# Antibody edits against a Haliea plasmid stabilization protein

Target, plasmid stabilization protein from Haliea: MLFGRQKPNQGCLPIEAAENPPFPSLTSLRHPEVEIKLLKLAQLEFEEAVTYYESEQIGLGGRFRSEVLRSISRIQQFPIAYQQFSPGTRRCLIAKFPYGIIYHYSPEQDEIVIVAIAHLHRRPDYWVSRES

Starting antibody Fv, with heavy (HC) and light (LC) chains each numbered sequentially: VH: QVQLQQSDAELVKPGASVKISCKASGYSFTGLNMHWVKQKPEQGLEWIGYIFAKKGSTKYNEKFKGKATLTADKSSSTAYMQLNSLTSEDSAVYFCKMWFFEYWGQGTTLTVSS VL: DIVMTQSQKFMSTSLGNRVSVTCKASQNIGFMVAWFQQKPGQSPKTLIYSTFIRHSGVPDRFTGSGSGTDFTLTINNVQSEDLAEYFCQQDLRVPQTFGGGTKLEIK

Predicted structure:
């Protein structure tokens, strides 16, 4: 069952959560495993969403967690494959849930920073202050 | 701040029952499963079961069916584990643990002594 | 039941070194691994959950990696307070299962 379309979401974010793009040809070569860090507020967003879904239905939070972690793994393998989203960030949509992972990739530090795990109703740049 | 506070150590005789409590604070008690784990020094960690307090739903490790009964009181944010028909094999430290975030209680030592 | 195997029962290292504690699952568990530290006489303390998410208050020198069946807890710049036993645990399926533990000694 798809978690459905969100009205403000479609106005702000043109891509549905279940439509992660395939990897681009040149930039889809596998990278060595890069380090993942979550900003504190992104971790809280993840935790709140897992808790929310689990409280709605036992096991649903676990499915959300699984989809987020799969998406992070794809970002880790192909950090430049996803669309640029706001200055300095890219967004990977989470399958089956109305959420996206907003991240920064630093090739110099071989590092990915998860800036937000954002419901698609959120304004596209509400996390910008977190990057400082 | 999430905290899981367990009841004090117990010294009991074989054949008795005991009820160990785990009070949650700083987090939504009903929104996540509360798990219980047994630890004996040379036998490692064993999962006992969980309770989902919102619905009262439980799952048990087959090894502990009939031995352990999990309950919860939503109004006090407290999970309980009752252990029945105690034997020396039940002497262990018992922990409560929050699913997903993996906060641990401090443990409750149970000693079953004849 | 999913068996979690920590093949290294004991490890010895020196302050400042990098060590890796490994854990292998008997079947694909995705990313559903947590790592715990237990010091003598204490309850377990979570270091990492969901393979790589650092638990609150855990130093940056602890990192987790892996997917599927092979998982690693890496401790960089080992400190004297890292003397402990380290366990992995899967939470994909009930019964949840734990590795047998790896005891880290500091020379």
């Amino acid at each position: 069952m798809l978690f459905g379309r969100q009205k403000p979401n479609q106005g702000c974010l043109p891509i549905e959560a279940a439509e992660n793009p395939p990897f681009p040809s040149l930039t889809s070569l596998r990278h060595p495993e890069v380090e993942i860090k979550l900003l504190k507020l992104a971790q809280l967003e993840f935790e709140e969403a897992v808790t929310y879904y689990e409280s709605e239905q036992i096991g649903l939070g676990g499915r959300f967690r699984s989809e987020v972690l799969r998406s992070i793994s794809r970002i880790q393998q192909f950090p430049i494959a996803y669309q640029q989203f706001s200055p300095g960030t890219r967004r990977c949509l989470i399958a089956k849930f109305p959420y996206g992972i907003i991240y920064h990739y630093s090739p110099e530090q071989d590092e990915i920073v998860i800036v937000a795990i954002a419901h698609l109703h959120r304004r596209p740049d509400y996390w910008v202050s977190r990057e400082s | 701040q999430v905290q899981l506070q367990q009841s004090d150590a117990e010294l009991v005789k074989p054949g008795a029952s005991v009820k160990i409590s785990c009070k949650a604070s700083g987090y939504s008690f009903t929104g996540l499963n509360m798990h219980w784990v047994k630890q004996k020094p040379e036998q490692g960690l064993e999962w006992i079961g969980y309770i989902f307090a919102k619905k009262g739903s439980t799952k048990y490790n087959e090894k502990f069916k009939g031995k352990a009964t999990l309950t919860a009181d939503k109004s006090s944010s407290t999970a309980y584990m009752q252990l029945n028909s105690l034997t020396s094999e039940d002497s262990a430290v018992y922990f409560c643990k929050m699913w997903f975030f993996e906060y641990w209680g401090q443990g409750t030592t149970l000693t079953v002594s004849s | 039941d999913i068996v979690m195997t920590q093949s290294q029962k004991f490890m010895s290292t020196s302050l400042g070194n990098r060590v890796s504690v490994t854990c292998k699952a008997s079947q694909n568990i995705g990313f559903m691994v947590a790592w715990f530290q237990q010091k003598p006489g204490q309850s377990p303390k979570t270091l990492i959950y969901s393979t790589f998410i650092r638990h609150s208050g855990v130093p940056d020198r602890f990192t987790g990696s892996g997917s599927g069946t092979d998982f690693t807890l890496t401790i960089n710049n080992v400190q004297s307070e890292d003397l402990a036993e380290y366990f992995c645990q899967q939470d994909l399926r009930v019964p949840q299962t734990f590795g047998g533990g790896t005891k880290l000694e500091i020379k």

Nothing here is measured in a lab: every structure and outcome is a computed prediction.

## 1. What does HC S57->E do in CDR-H2?

Prediction: It ranks better than the starting design and becomes the parent. HC S57 has no consistent contact with the target, and the longer glutamate only grazes target I58. So faint a contact leaves the gain largely unexplained.

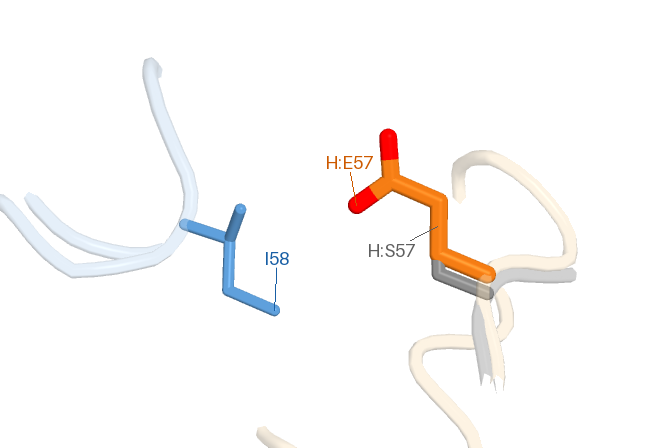
HC S57->E beside target I58, with the old side chain gray, the new one orange and the target blue. Here and below, any dashes link polar atoms that lie close in one sampled model; some don't hold up in repeat predictions, and the text doesn't count them.

## 2. How does LC F31->M fare in CDR-L1?

Prediction: This candidate ranks better, and the edit is carried forward. Methionine rests against target L69 and S73, as phenylalanine does. Elsewhere, the LC D91 backbone gains a hydrogen bond to target R65, while LC F52 leaves target L69. A flexible hydrophobic chain may fit this helix more easily than a rigid ring.

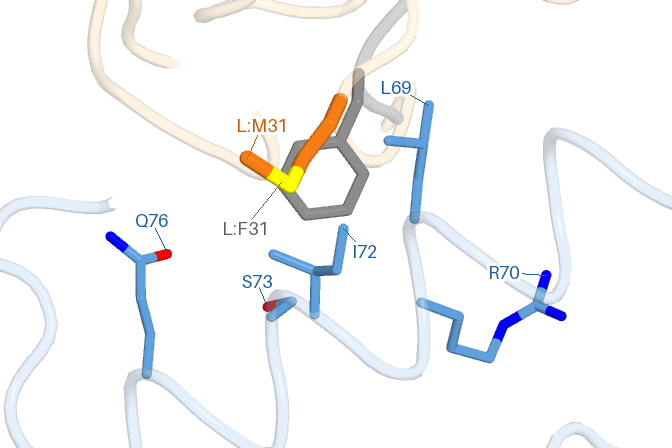
LC F31->M with target L69, R70, I72, S73 and Q76.

## 3. What happens with HC L32->F in CDR-H1?

Prediction: The candidate ranks worse, so leucine stays. The ring trades leucine's contact with target E54 for one with T51. HC W99 also loses target R65, and LC Y49 loses its hydrogen bond to target Q43. In these surroundings, the added bulk seems to cost more than it supplies.

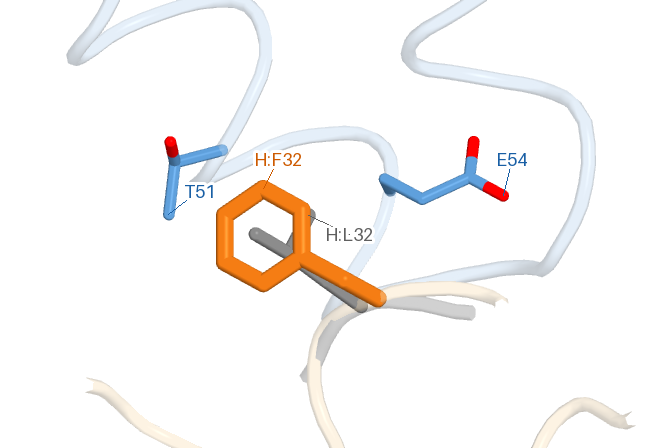
HC L32->F with target T51 and E54.

## 4. What comes of LC R54->L in CDR-L2?

Prediction: The ranking is about level, and the parent stands. Arginine only brushes target Q43, while leucine hydrogen-bonds to it through the backbone. Such a bond needs no particular side chain, which may be why removing the charge matters little.

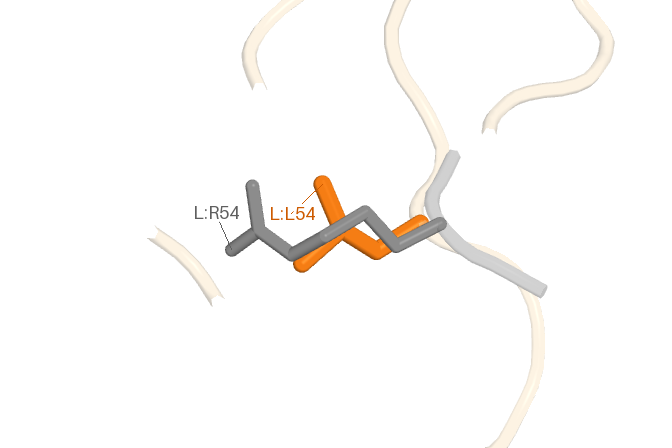
LC R54->L, with no target residue near enough to draw.

## 5. How does the framework edit LC Y49->P turn out?

Prediction: It ranks worse and is dropped. Tyrosine hydrogen-bonds to target Q43 and E47, whereas proline has no hydroxyl and merely skims target R65. The pose shifts: HC F101 picks up target T51, but HC W99 loses target R65, LC M32 loses target L69, and the LC D91 backbone bond disappears. Proline may also distort the local backbone.

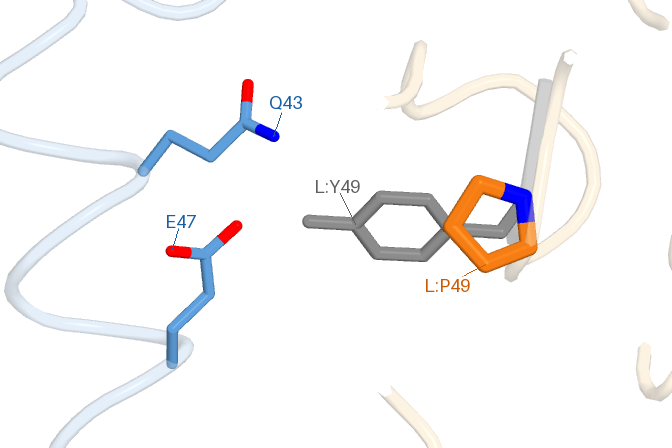
LC Y49->P with target Q43 and E47.

## 6. What is the effect of HC F100->D in CDR-H3?

Prediction: The result ranks far worse, and phenylalanine is retained. Its ring lies against target F46, E47, V50 and R65, while aspartate hardly reaches V50. LC S50 gains a hydrogen bond to target R65, but HC W99 and the LC D91 backbone lose their contacts there. A short, charged group probably cannot replace a ring over this partly nonpolar patch, especially beside acidic E47.

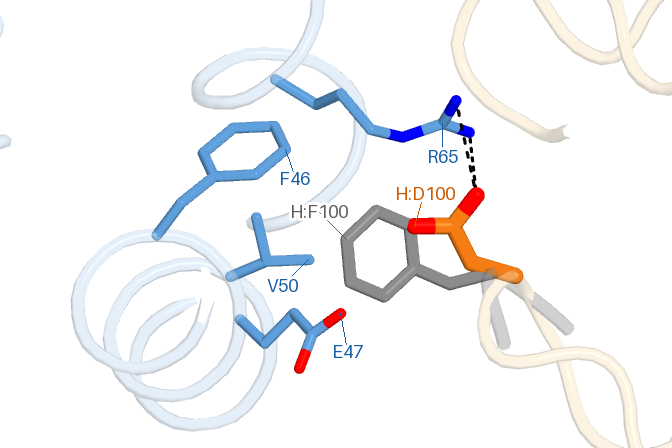
HC F100->D with target F46, E47, V50 and R65.

## 7. What does HC G31->I / HC L32->F / HC K54->R bring?

Prediction: Together they rank better, making this the new parent. In CDR-H1, HC I31 settles onto target T51, E54 and S55, which glycine scarcely meets, and HC F32 adds T51 while keeping E54. In CDR-H2, arginine keeps lysine's hydrogen bond to the target S55 backbone, adds one to the E54 backbone and leans on S55.

Fuller coverage of this helix seems to outweigh HC Y50 losing target I58 and LC Y49 losing target Q43. This candidate cannot apportion the credit among its edits.

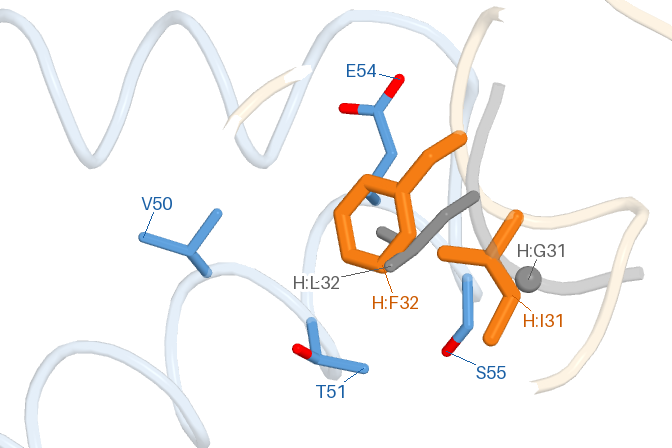
HC G31->I / HC L32->F with target V50, T51, E54 and S55.

## 8. Where does HC F100->Y / LC M32->S / LC R54->L land?

Prediction: It ranks worse, leaving the parent in place. HC Y100 keeps target V50 and R65 but not F46 or E47, and HC W99 loses R65. In CDR-L1, serine gives up methionine's contacts with target S66 and L69 and only brushes R65. LC L54 preserves the backbone bond to target Q43. Lost packing at HC 100 and LC 32 could both contribute.

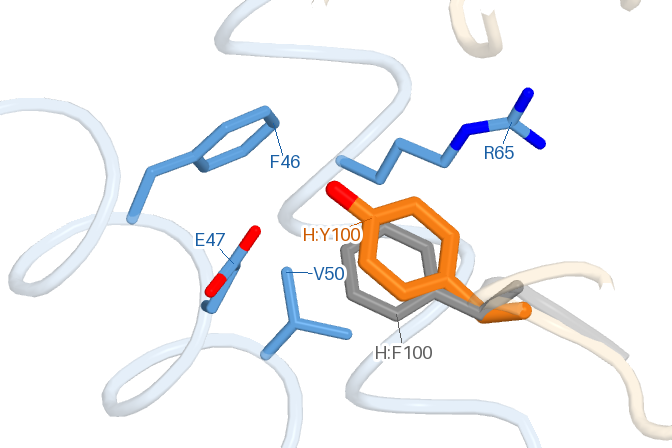
HC F100->Y with target F46, E47, V50 and R65.

## 9. What about HC F100->Y / LC R54->L / LC Q96->W?

Prediction: This set ranks worse and is discarded. Tyrosine again misses target F46 and E47, and LC L54 keeps the backbone bond. Neither glutamine nor tryptophan at LC 96, in CDR-L3, engages the target steadily. LC S50 gains a hydrogen bond to target R65, but HC W99 loses R65 and LC S67 loses its bond to target S73. Tyrosine is a plausible cause, though not isolated here.

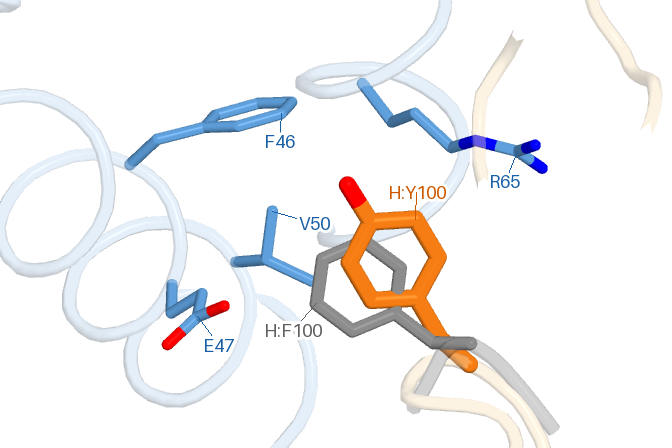
HC F100->Y with target F46, E47, V50 and R65.

## 10. How does HC W99->M / HC F100->L / LC F52->S compare?

Prediction: It ranks far worse and is set aside, with the antibody's placement too uncertain to read contacts. In the parent, HC W99 covers target E54, G62 and R65 next to HC F100, while LC F52 in CDR-L2 meets target I36, L38 and I72. Replacing these rings with smaller groups probably removes too much nonpolar surface.

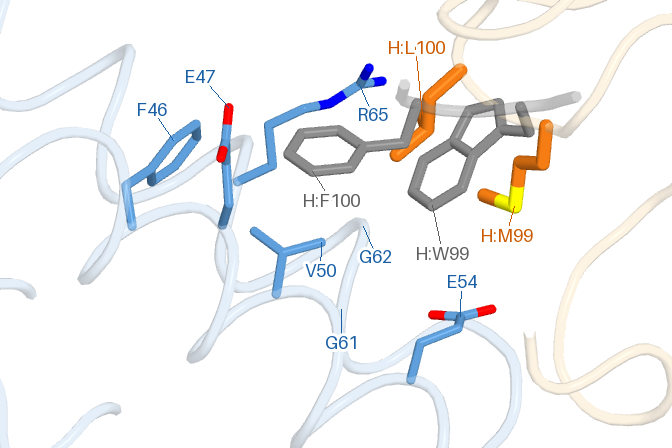
HC F100->L / HC W99->M laid onto the parent's pose, with target F46, E47, V50, E54, G61, G62 and R65.

## 11. What follows from HC I31->V / HC F32->N / LC F52->D?

Prediction: The parent stays, as this candidate ranks far worse. The antibody sits differently, with HC V31 on target Q43 and E47 instead of T51, E54 and S55. HC N32 only grazes target E47, and LC D52 finds no lasting partner. Aspartate likely suits the hydrophobic target I36, L38 and I72 poorly, though the smaller CDR-H1 residues may share the blame.

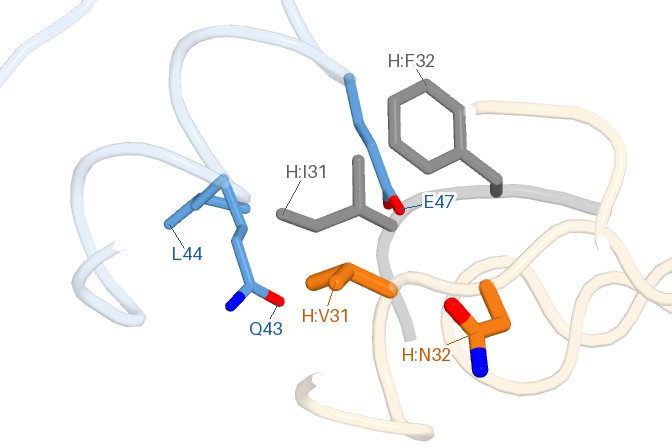
HC I31->V / HC F32->N with target Q43, L44 and E47, the parent laid onto the new pose.

## 12. How does HC F52->S / HC F100->Y / LC M32->Y perform?

Prediction: It ranks far worse and is not kept. No reliable binding arrangement emerges, so explanations rest on the parent. Serine removes the CDR-H2 ring that meets target I58, HC 100 gains a hydroxyl, and LC Y32 may crowd target S66 and L69. Their effects cannot be separated.

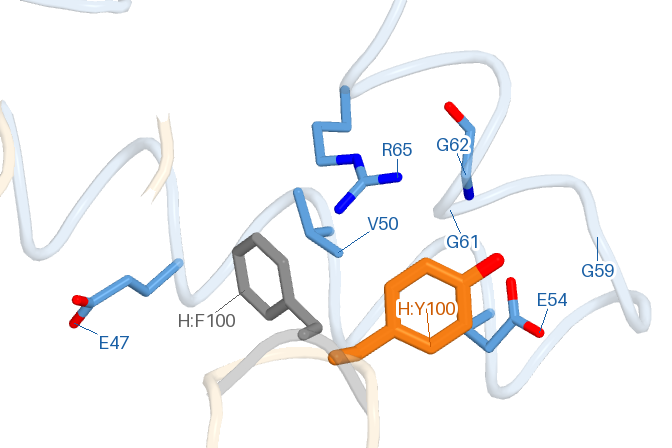
HC F100->Y laid onto the parent's pose, with target E47, V50, E54, G59, G61, G62 and R65.

## 13. What results from LC M31->I / LC Y49->W / LC S50->Y?

Prediction: The combination ranks far worse, and none of it is carried forward. The model cannot place it with confidence. In the parent, LC M31 touches target L69 and I72, LC Y49 hydrogen-bonds to target E47, and LC S50 in CDR-L2 sits against target L69. Branching and larger rings may overcrowd this area, and tryptophan lacks tyrosine's hydroxyl.

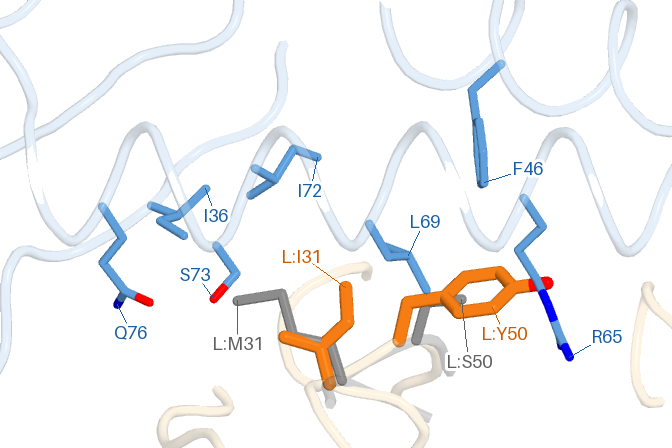
LC M31->I / LC S50->Y laid onto the parent's pose, with target I36, F46, R65, L69, I72, S73 and Q76.

## 14. What does HC F32->L do?

Prediction: Restoring leucine ranks worse, so phenylalanine remains. Leucine keeps target E54 but loses T51, and both HC I31 and HC R54 lose their hold on E54. LC M31 regains target S73 and LC Y49 regains target Q43, apparently without compensating. Since phenylalanine ranks worse in candidate 3, its benefit seems to depend on HC I31, HC R54 or both.

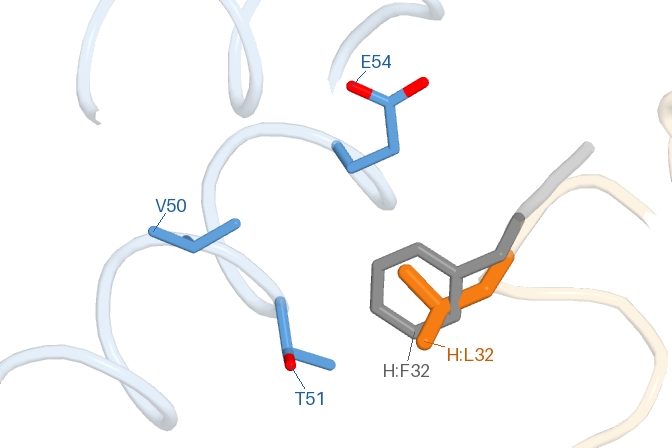
HC F32->L with target V50, T51 and E54.

## 15. What does HC F100->Y do on its own?

Prediction: It ranks far worse, and the parent is unchanged. The pose moves, leaving tyrosine without a stable target contact. HC I31 loses target T51, HC R54 its bond to the target S55 backbone, and HC W99 target G62. The hydroxyl may fit poorly where the plain ring sits. The contacts do not explain why candidates 8 and 9, which share this edit, suffer less.

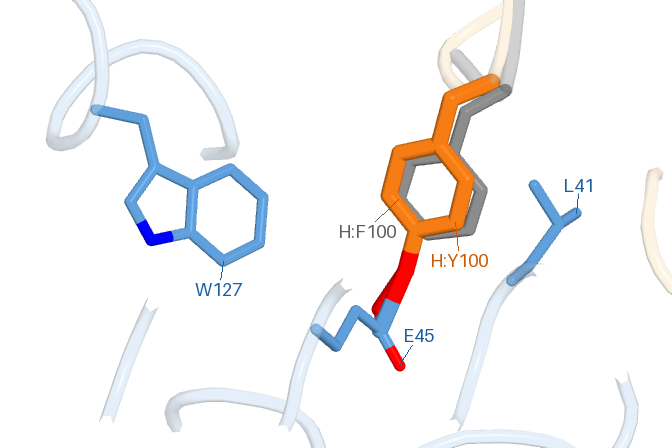
HC F100->Y with target L41, E45 and W127, the parent laid onto the new pose.

## What does this target want from a binder?

The best design is candidate 7, carrying HC G31->I / HC L32->F / HC K54->R / HC S57->E / LC F31->M. It ranks far better than the start and has a confidently predicted interface.

Final sequence: VH: QVQLQQSDAELVKPGASVKISCKASGYSFTIFNMHWVKQKPEQGLEWIGYIFARKGETKYNEKFKGKATLTADKSSSTAYMQLNSLTSEDSAVYFCKMWFFEYWGQGTTLTVSS VL: DIVMTQSQKFMSTSLGNRVSVTCKASQNIGMMVAWFQQKPGQSPKTLIYSTFIRHSGVPDRFTGSGSGTDFTLTINNVQSEDLAEYFCQQDLRVPQTFGGGTKLEIK

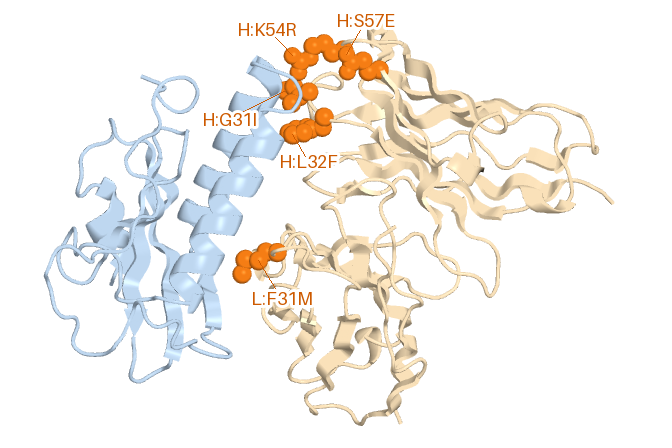
The final complex, with the target pale blue, the binder pale orange and side chains changed from the start as orange spheres.

The predictions favor broad nonpolar coverage of the target's helices. Phenylalanine at HC 100, over target F46, E47, V50 and R65, has the clearest support. Around target T51, E54 and S55, they favor HC I31, HC F32 and hydrogen-bonding HC R54 as a group. Flexible methionine is preferred to phenylalanine at LC 31, by target L69, and HC E57 helps for unclear reasons.

HC W99, HC F52, LC M32 and LC F52 supply further packing, though they are only changed in combinations. The modelled polar anchors include LC Y49 bonding to target E47 and LC D91, never edited, forming a salt bridge with target R65. LC 54 appears to tolerate leucine.

The predictions argue against aspartate or tyrosine at HC 100, proline at LC 49, stripping several interface rings together, and adding bulk at LC 49 and 50 alongside branching at LC 31.